User: What surface does this minibinder cover on its target, a STAS/SEC14 domain-containing protein from Halobacteria?

Target: MYEKLDRSSGRVVGYRVRDELSEADVEAMLEDVGETIREEGSARVLVYMPTVPVPDVDALDEDVGFWLQHGDDVEKYAVVGDNRLLEWVTGLEDRVTGVDFEYFDAADLDDAWAWLREDESA

Starting binder: QLPRSIAMILLHTYINFAMFVIYVRKEEEEGVGEESEEERRARIAYGLRKFDRTFSMLRDLAREAARQ

Predicted starting complex, target first:
């Protein structure tokens, strides 16, 4: 399941994911990000997963389709996550150029929001 | 250098793969067992095939982009 986070505003949108993340949940989140892009011209996305949810691999097709269409419209992407996920993403940030991606530990959620809002209030 | 959209897909697909592996390991530790071993193995194999096909497609897209 997912919920939109109350700190979302303007082009900065955040979602908490937990328990089971169904194909329908993924579609709904992607639709919401798409609406933000339409309204604001771009989006900056935070995904808060302090506990890794049960994934639905059938959602991959929707996910790939969205990013093919909108990958240039998402300016920044933050994952705020579990220590187990950290082990997988360690060092990835040094290898992925041209993408503003950051990983934050769950304790650093406020830092993730601040990073996404850099240069927003020029 | 990869187009931003392809880089985002690769990143997101990799994160989803990590989540899948983490979940499979958690299931094994907890031993939740209404599902038969063969059914579980088939479900995991299905997930692995899905990721393999997705990564293969993304690799091809990345190669195409690099030729430009």
């Amino acid at each position: 399941m997912y919920e939109k986070l109350d700190r979302s505003s303007g082009r900065v949108v955040g979602y908490r994911v937990r328990d089971e993340l169904s194909e329908a949940d993924v579609e709904a989140m992607l639709e919401d990000v798409g609406e933000t892009i339409r309204e604001e011209g771009s989006a900056r996305v935070l995904v808060y997963m302090p506990t890794v949810p049960v994934p639905d691999v059938d959602a991959l097709d929707e996910d790939v389709g969205f990013w093919l269409q909108h990958g240039d419209d998402v300016e920044k992407y933050a994952v705020v996550g579990d220590n187990r996920l950290l082990e997988w993403v360690t060092g990835l940030e040094d290898r992925v150029t041209g993408v503003d991606f950051e990983y934050f530990d769950a304790a650093d959620l406020d830092d993730a929001w601040a990073w996404l809002r850099e240069d927003e209030s020029a | 250098q990869l187009p931003r959209s392809i880089a985002m897909i690769l990143l997101h697909t990799y994160i989803n793969f990590a989540m899948f592996v983490i979940y499979v390991r958690k299931e094994e530790e907890e031993g939740v067992g209404e599902e038969s071993e063969e059914e579980r193995r088939a479900r995991i194999a299905y997930g692995l095939r899905k990721f393999d096909r997705t990564f293969s497609m993304l690799r091809d897209l990345a190669r195409e982009a690099a030729r430009q």

Advisor: It covers a largely hydrophobic surface, including the target's Val57, Leu60, Trp67, Tyr77 and Phe101, dotted with acidic residues such as Asp61 and Asp63. The 68-residue binder lays its first helix along this surface, while its second helix meets the region around target Val57. All structures and binding effects described here are predicted by computation, not measured.

User: In the first helix, binder Ile9 rests on target Val64, Trp67 and Leu68; in the second, Gly47 grazes target Val57. What do Ile9 to Glu and Gly47 to Tyr do?

Advisor: The pair is predicted to be neutral, so the starting design remains the incumbent, the best so far. Glu9 sits near the like-charged target Asp63, while Tyr47 hydrogen-bonds to the backbone of target Pro55. A penalty and a gain may cancel.

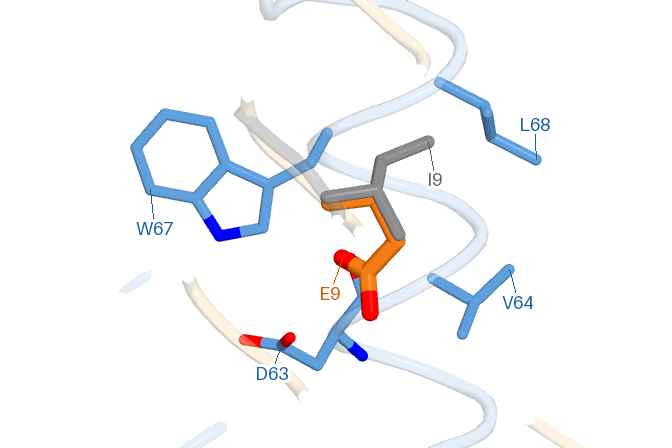
Ile9 to Glu beside target Asp63, Val64, Trp67 and Leu68, with the old side chain gray, the new one orange and target residues blue. Here and below, any dashes link polar atoms that lie close in one sampled model; the text goes by what most predictions agree on, which may be fewer bonds.

User: What about Ile9 to Phe with Ser5 to Leu? Ser5 lightly brushes target Trp67, Leu68, Gly71 and Asp72.

Advisor: This design is predicted to be strongly deleterious and has no reliable bound arrangement. Two larger side chains may crowd the same target helix.

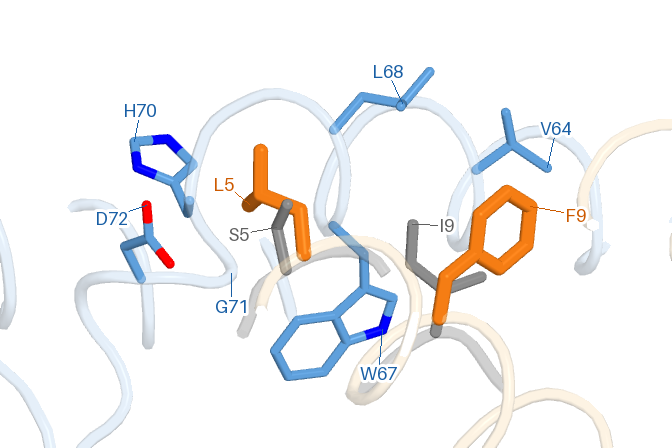
Ser5 to Leu and Ile9 to Phe near target Val64, Trp67, Leu68 and Asp72.

User: Binder Met8 contacts target Trp67, Tyr77 and Val99, and binder Ile22 meets target Val52, Arg84, Leu85 and Trp88. How do Met8 to Glu and Ile22 to Phe fare?

Advisor: They are predicted to be strongly deleterious, leaving the binder's placement uncertain. Burying a charge among hydrophobic residues is a plausible cause, though neither mutation is tested alone.

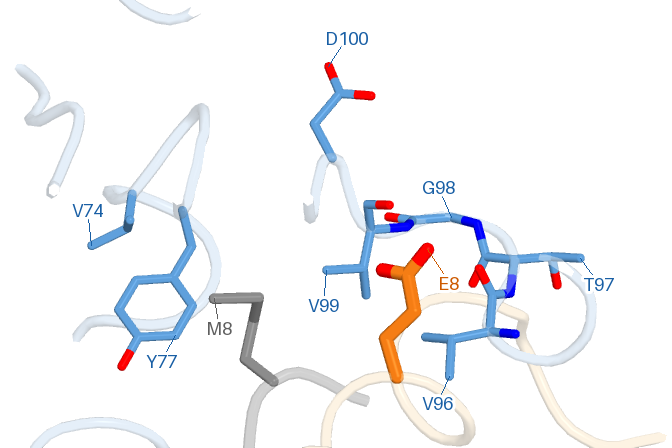
Met8 to Glu, overlaid on the earlier pose, near target Val74, Tyr77 and Val99.

User: Binder Arg4 touches target Asp72 and hydrogen-bonds to the target backbone at Val74, Glu75 and Gly98. What follows from Arg4 to Pro with Ser5 to Pro?

Advisor: The combination is predicted to be beneficial and becomes the incumbent. Pro4 keeps only the Asp72 contact, but Pro5 settles against target Leu68, Gly71 and Asp72, and binder Ala7 reaches target Val99. Proline often suits a helix's first turn and may steady this one.

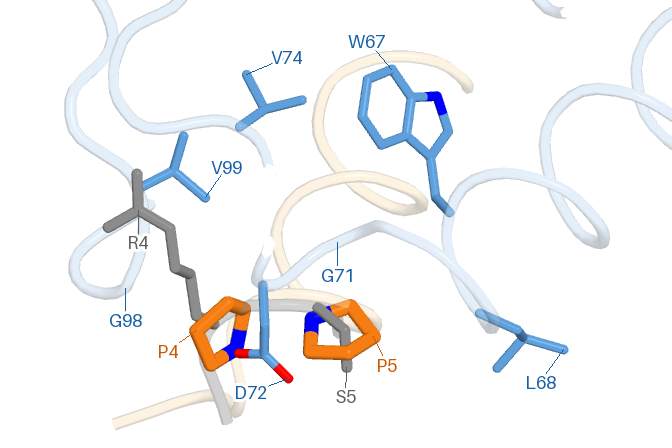
Arg4 to Pro and Ser5 to Pro beside target Leu68, Gly71 and Asp72.

User: And Leu2 to Thr with Lys50 to His? Leu2, in a loop, skims target Thr97 and Gly98. Lys50, in the second helix, touches target Val57 and forms a salt bridge with target Asp61.

Advisor: The effect is predicted to be strongly deleterious, with no dependable pose. Histidine is shorter than lysine and mostly uncharged, so it probably cannot keep the salt bridge.

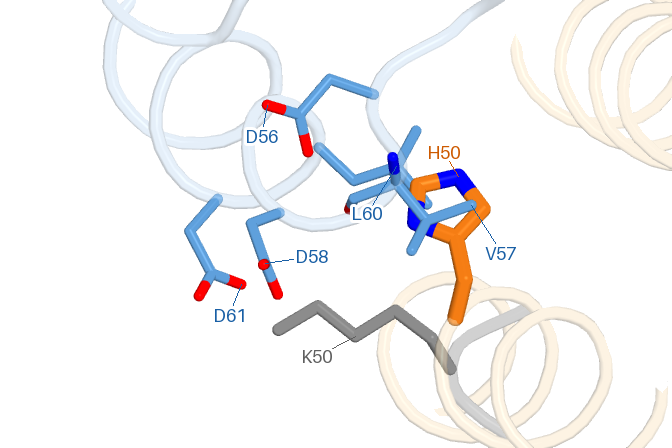
Lys50 to His, overlaid on the earlier pose, near target Val57 and Asp61.

User: Binder His12 lies against target Trp67 and hydrogen-bonds to target Tyr77, while binder Met19 covers target Met49, Val52, Pro53 and Pro55. What of His12 to Tyr and Met19 to Tyr?

Advisor: Together they are predicted to be strongly deleterious. No convincing complex emerges, perhaps because one or both sites lack room for tyrosine.

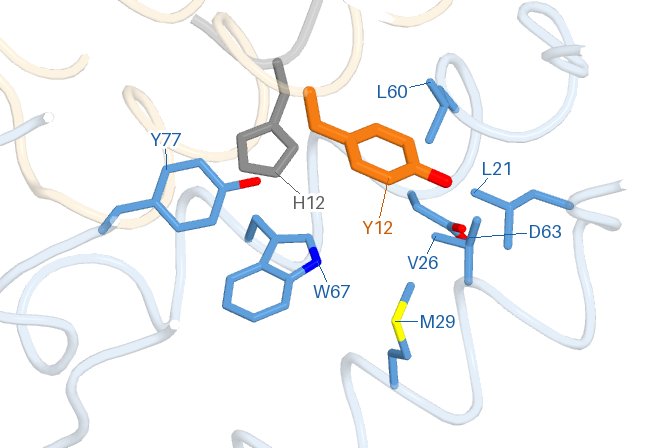
His12 to Tyr among target Asp63, Trp67 and Tyr77.

User: How about Ala7 to Leu and Ile15 to Met? Ala7 sits on target Val99, and Ile15 only grazes target Val79, Leu85, Val89 and Phe101.

Advisor: These mutations are predicted to be strongly deleterious, and the binder cannot be placed reliably. Leucine may be too bulky at position 7, but there are no contacts to confirm it.

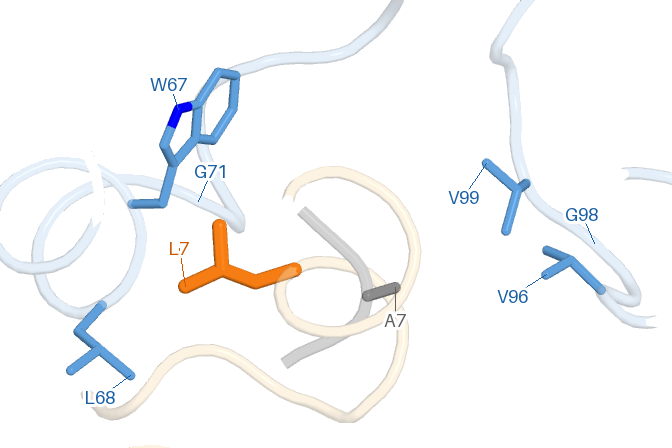
Ala7 to Leu near target Val96, Gly98 and Val99.

User: Binder Ile9 now touches target Val64 and Leu68. Binder Tyr14 lies on target Trp88 and Leu92, hydrogen-bonding to the former's backbone. What do Ile9 to Ala and Tyr14 to Leu give?

Advisor: This design is predicted to be beneficial and takes over as incumbent. Ala9 keeps Leu68, and Leu14 hardly reaches target Val89. New hydrogen bonds join binder His12 to target Trp67 and binder Asn16 to target Asp63, suggesting that smaller side chains let the helix seat better.

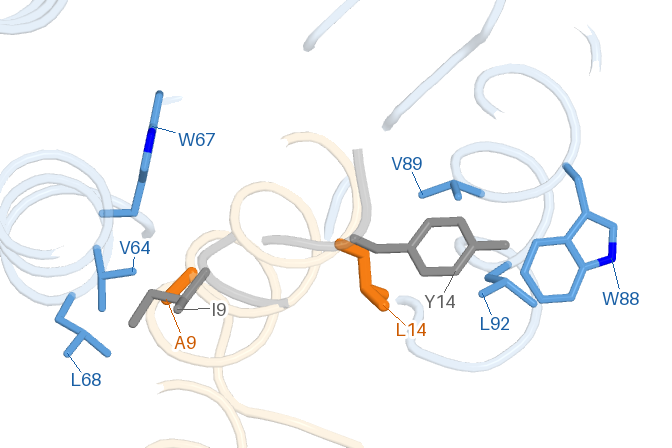
Ile9 to Ala and Tyr14 to Leu with target Val64, Leu68, Trp88 and Val89.

User: With binder Ala9 on target Leu68 and binder Lys50 paired with target Asp61, what happens with Ala9 to Val and Lys50 to Met?

Advisor: The change is predicted to be strongly deleterious. Val9 adds contacts with target Val64 and Trp67, and Met50 rests on target Val57 and Leu60. However, the salt bridge disappears, as does binder Tyr46's hydrogen bond to target Asp58, and those polar losses may outweigh the added packing.

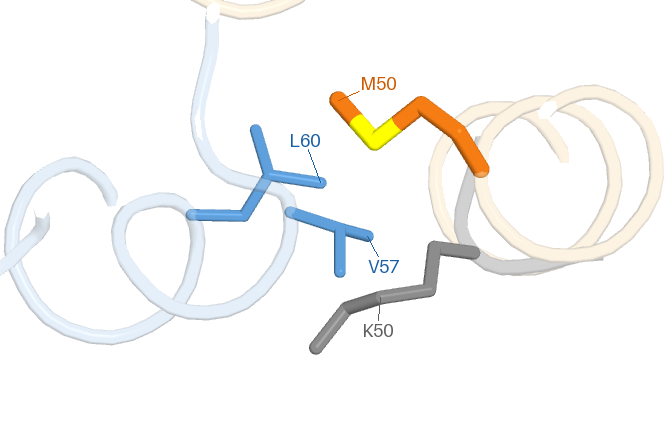
Lys50 to Met beside target Val57 and Leu60, with the old binder overlaid on the new pose.

User: Consider Ile22 to Phe and Thr54 to Leu. Ile22 contacts target Val52, Asn83 and Leu85, and Thr54 contacts target Leu60.

Advisor: The incumbent stays, as this is predicted to be neutral. Phe22 retains only Val52, while Leu54 adds target Val64. Tolerance of Phe22 here points toward Glu8 as the problem in their earlier pairing.

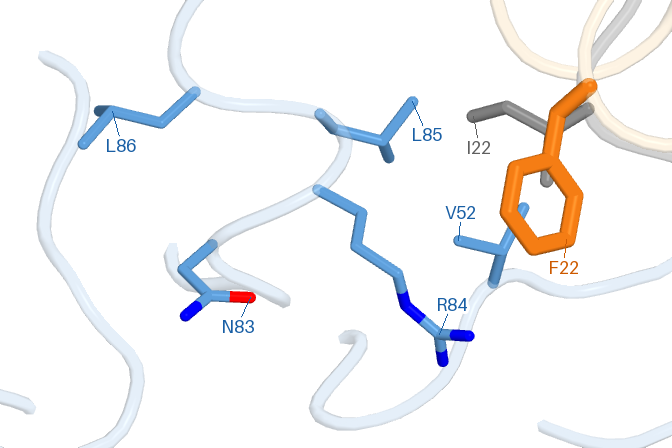
Ile22 to Phe near target Val52, Asn83 and Leu85.

User: Binder Pro5 sits against target Leu68, Gly71 and Asp72, and binder Leu11 against target Phe101. What about Pro5 to Gly and Leu11 to Pro?

Advisor: That pair is predicted to be strongly deleterious. Gly5 makes only faint contact, while Pro11 touches target Glu93 and Phe101. Glycine adds flexibility and a mid-helix proline interrupts backbone hydrogen bonding, so either could destabilize the helix.

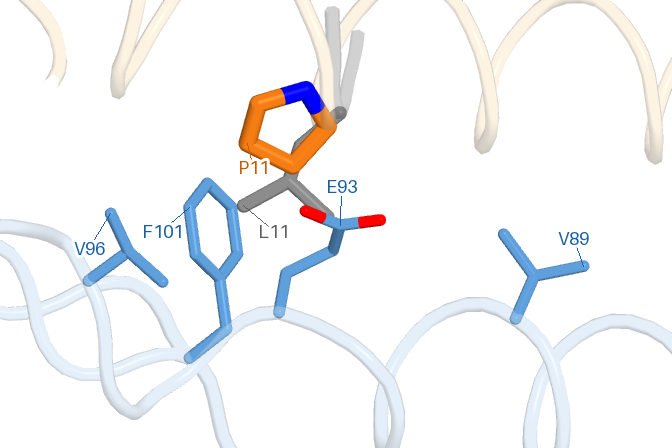
Leu11 to Pro beside target Val89, Glu93 and Phe101.

User: And Leu14 to Gln with Leu58 to Ile? Leu14 skims target Val89, and Leu58 leans on target Leu68.

Advisor: They are predicted to be neutral and are not kept. Gln14 brushes target Leu92 and Arg95, and Ile58 has no lasting contact, so both positions seem peripheral.

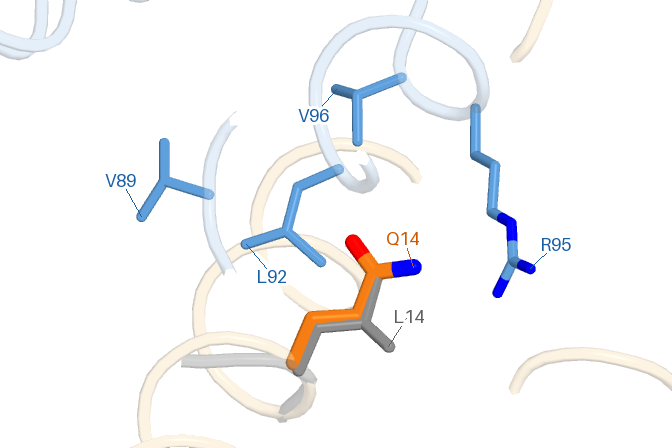
Leu14 to Gln near target Val89, Leu92 and Arg95.

User: Binder Tyr46 touches target Val57 and hydrogen-bonds to target Asp58; binder Phe51 covers target Val57 and Leu60. How do Tyr46 to Ile and Phe51 to Ile compare?

Advisor: The result is predicted to be neutral, leaving the incumbent in place. Ile46 loses steady contact, Ile51 keeps Val57, and binder Phe20 gains target Pro55. Neither replaced ring appears essential, nor does the bond to Asp58.

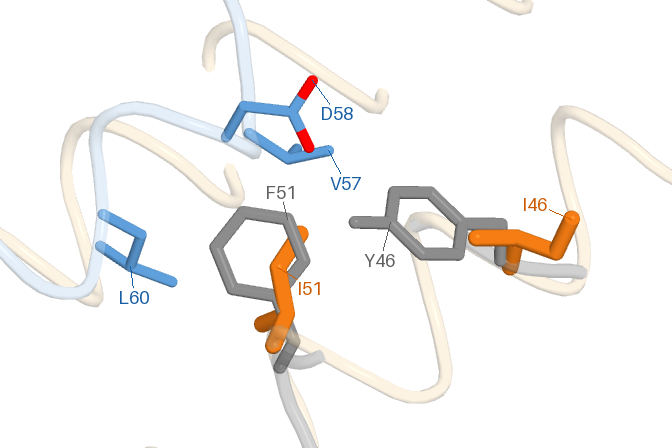
Phe51 to Ile and Tyr46 to Ile beside target Val57, Asp58 and Leu60.

User: What if Tyr46 to His comes with Met8 to Phe? Met8 currently meets target Trp67, Gly71, Tyr77 and Val99.

Advisor: This too is predicted to be neutral and is set aside. His46 preserves the bond to target Asp58, and Phe8 adds target Val74. More hydrophobic bulk at position 8 brings no evident gain.

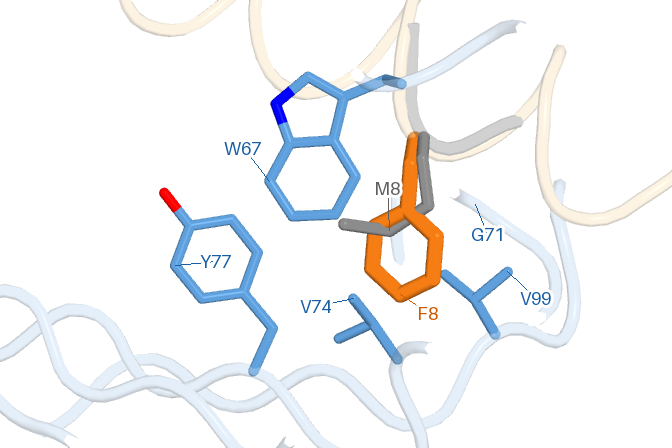
Met8 to Phe among target Trp67, Val74, Tyr77 and Val99.

User: Binder Pro4 touches target Asp72. What about Pro4 to Arg together with Met8 to Ala?

Advisor: These mutations are predicted to be beneficial, giving a new incumbent. Arg4 hydrogen-bonds to the target backbone at Gly71, Val74 and Glu75, and Ala8 nestles against target Trp67 and Phe101. Alanine may leave room for arginine to lie closer, though their contributions cannot be separated.

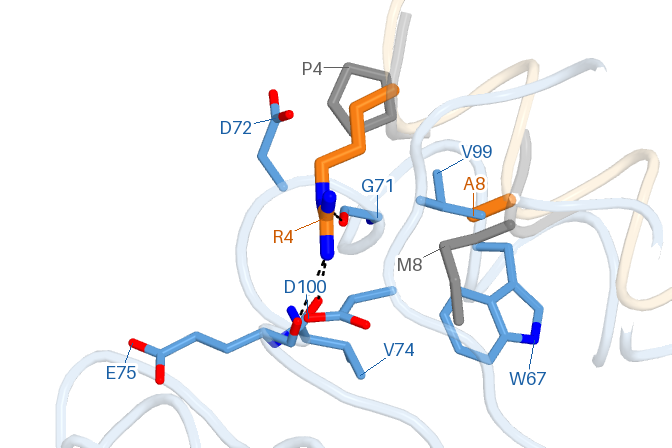
Pro4 to Arg and Met8 to Ala with target Trp67, Gly71, Val74 and Glu75.

User: Binder Ile6 grazes target Leu68, and binder Met19 rests on target Met49, Val52 and Pro53. What do Ile6 to Met and Met19 to Phe do?

Advisor: They are predicted to be deleterious. Met6 stays marginal, while Phe19 trades target Pro53 for Leu86, which binder Ile22 no longer reaches. A rigid ring may fit here less well than flexible methionine, consistent with the Tyr19 design.

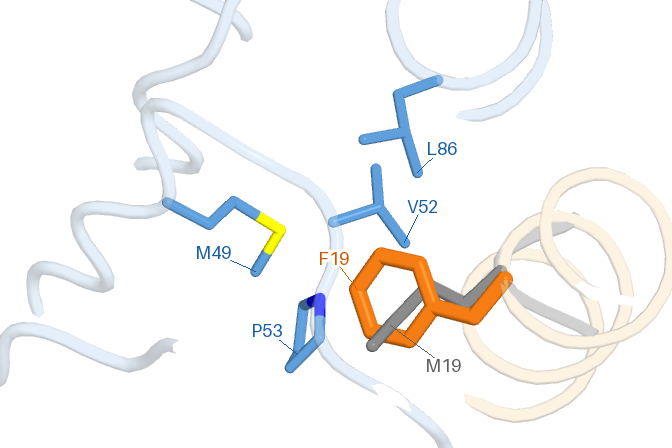
Met19 to Phe beside target Met49, Val52, Pro53 and Leu86.

User: How about Phe20 to Thr and Lys50 to Thr? Both old residues contact target Val57, and Lys50 still pairs with target Asp61.

Advisor: This design is predicted to be deleterious. Thr20 only skims target Pro55, and Thr50 keeps Val57 without the salt bridge. Lost packing and lost charge pairing could both contribute.

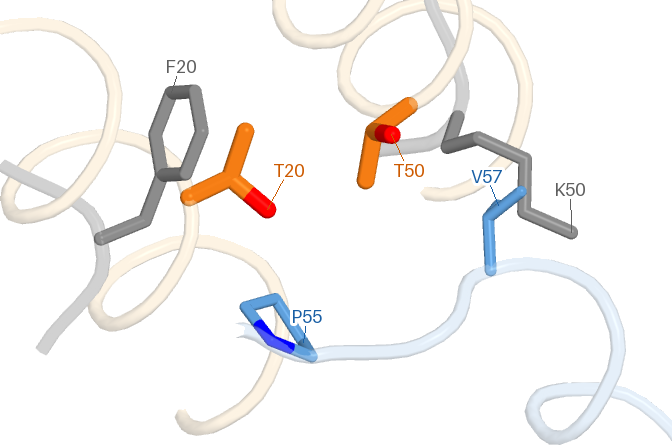
Lys50 to Thr and Phe20 to Thr near target Pro55 and Val57, with the old binder overlaid on the new pose.

User: Which design stands best overall?

Advisor: It is the incumbent carrying Ser5 to Pro, Met8 to Ala, Ile9 to Ala and Tyr14 to Leu, with Arg4 restored. Relative to the start, this set is predicted to be strongly beneficial, and its interface is modelled with confidence.

Best design: QLPRPIAAALLHTLINFAMFVIYVRKEEEEGVGEESEEERRARIAYGLRKFDRTFSMLRDLAREAARQ

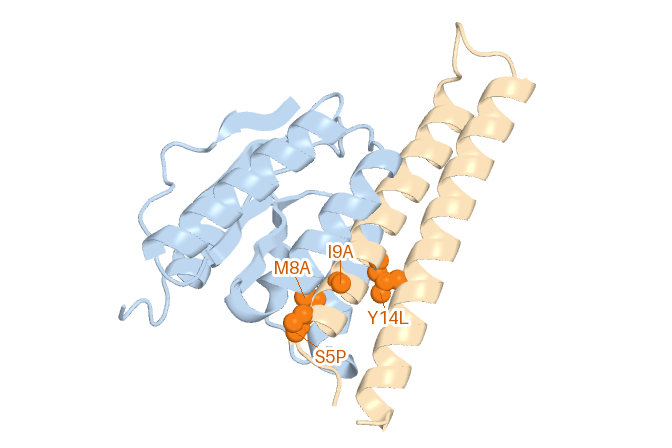
The whole final complex, with the target pale blue, the binder pale orange and side chains that differ from the start as orange spheres.

User: What does this target want from a binder?

Advisor: The predictions favor a first helix with compact residues at binder positions 5, 7, 8 and 9: proline, then three alanines. Around them, binder Arg4 bonds to the target backbone, binder His12 to target Asp63, Trp67 and Tyr77, and binder Asn16 to target Asp63. Farther along, they favor flexible Met19 and hydrophobic Phe20 on the binder. On the second helix they favor Lys50 opposite target Asp61, since every design replacing it fares worse, whereas binder positions 14, 22, 46, 51, 54 and 58 tolerate some change.

Because the mutations come in pairs, these individual preferences are inferences. With that limit, the predictions disfavor added bulk at binder positions 5 and 7, a buried charge at 8, proline at 11, tyrosine at 12, aromatic rings at 19 and loss of the positive charge at 50.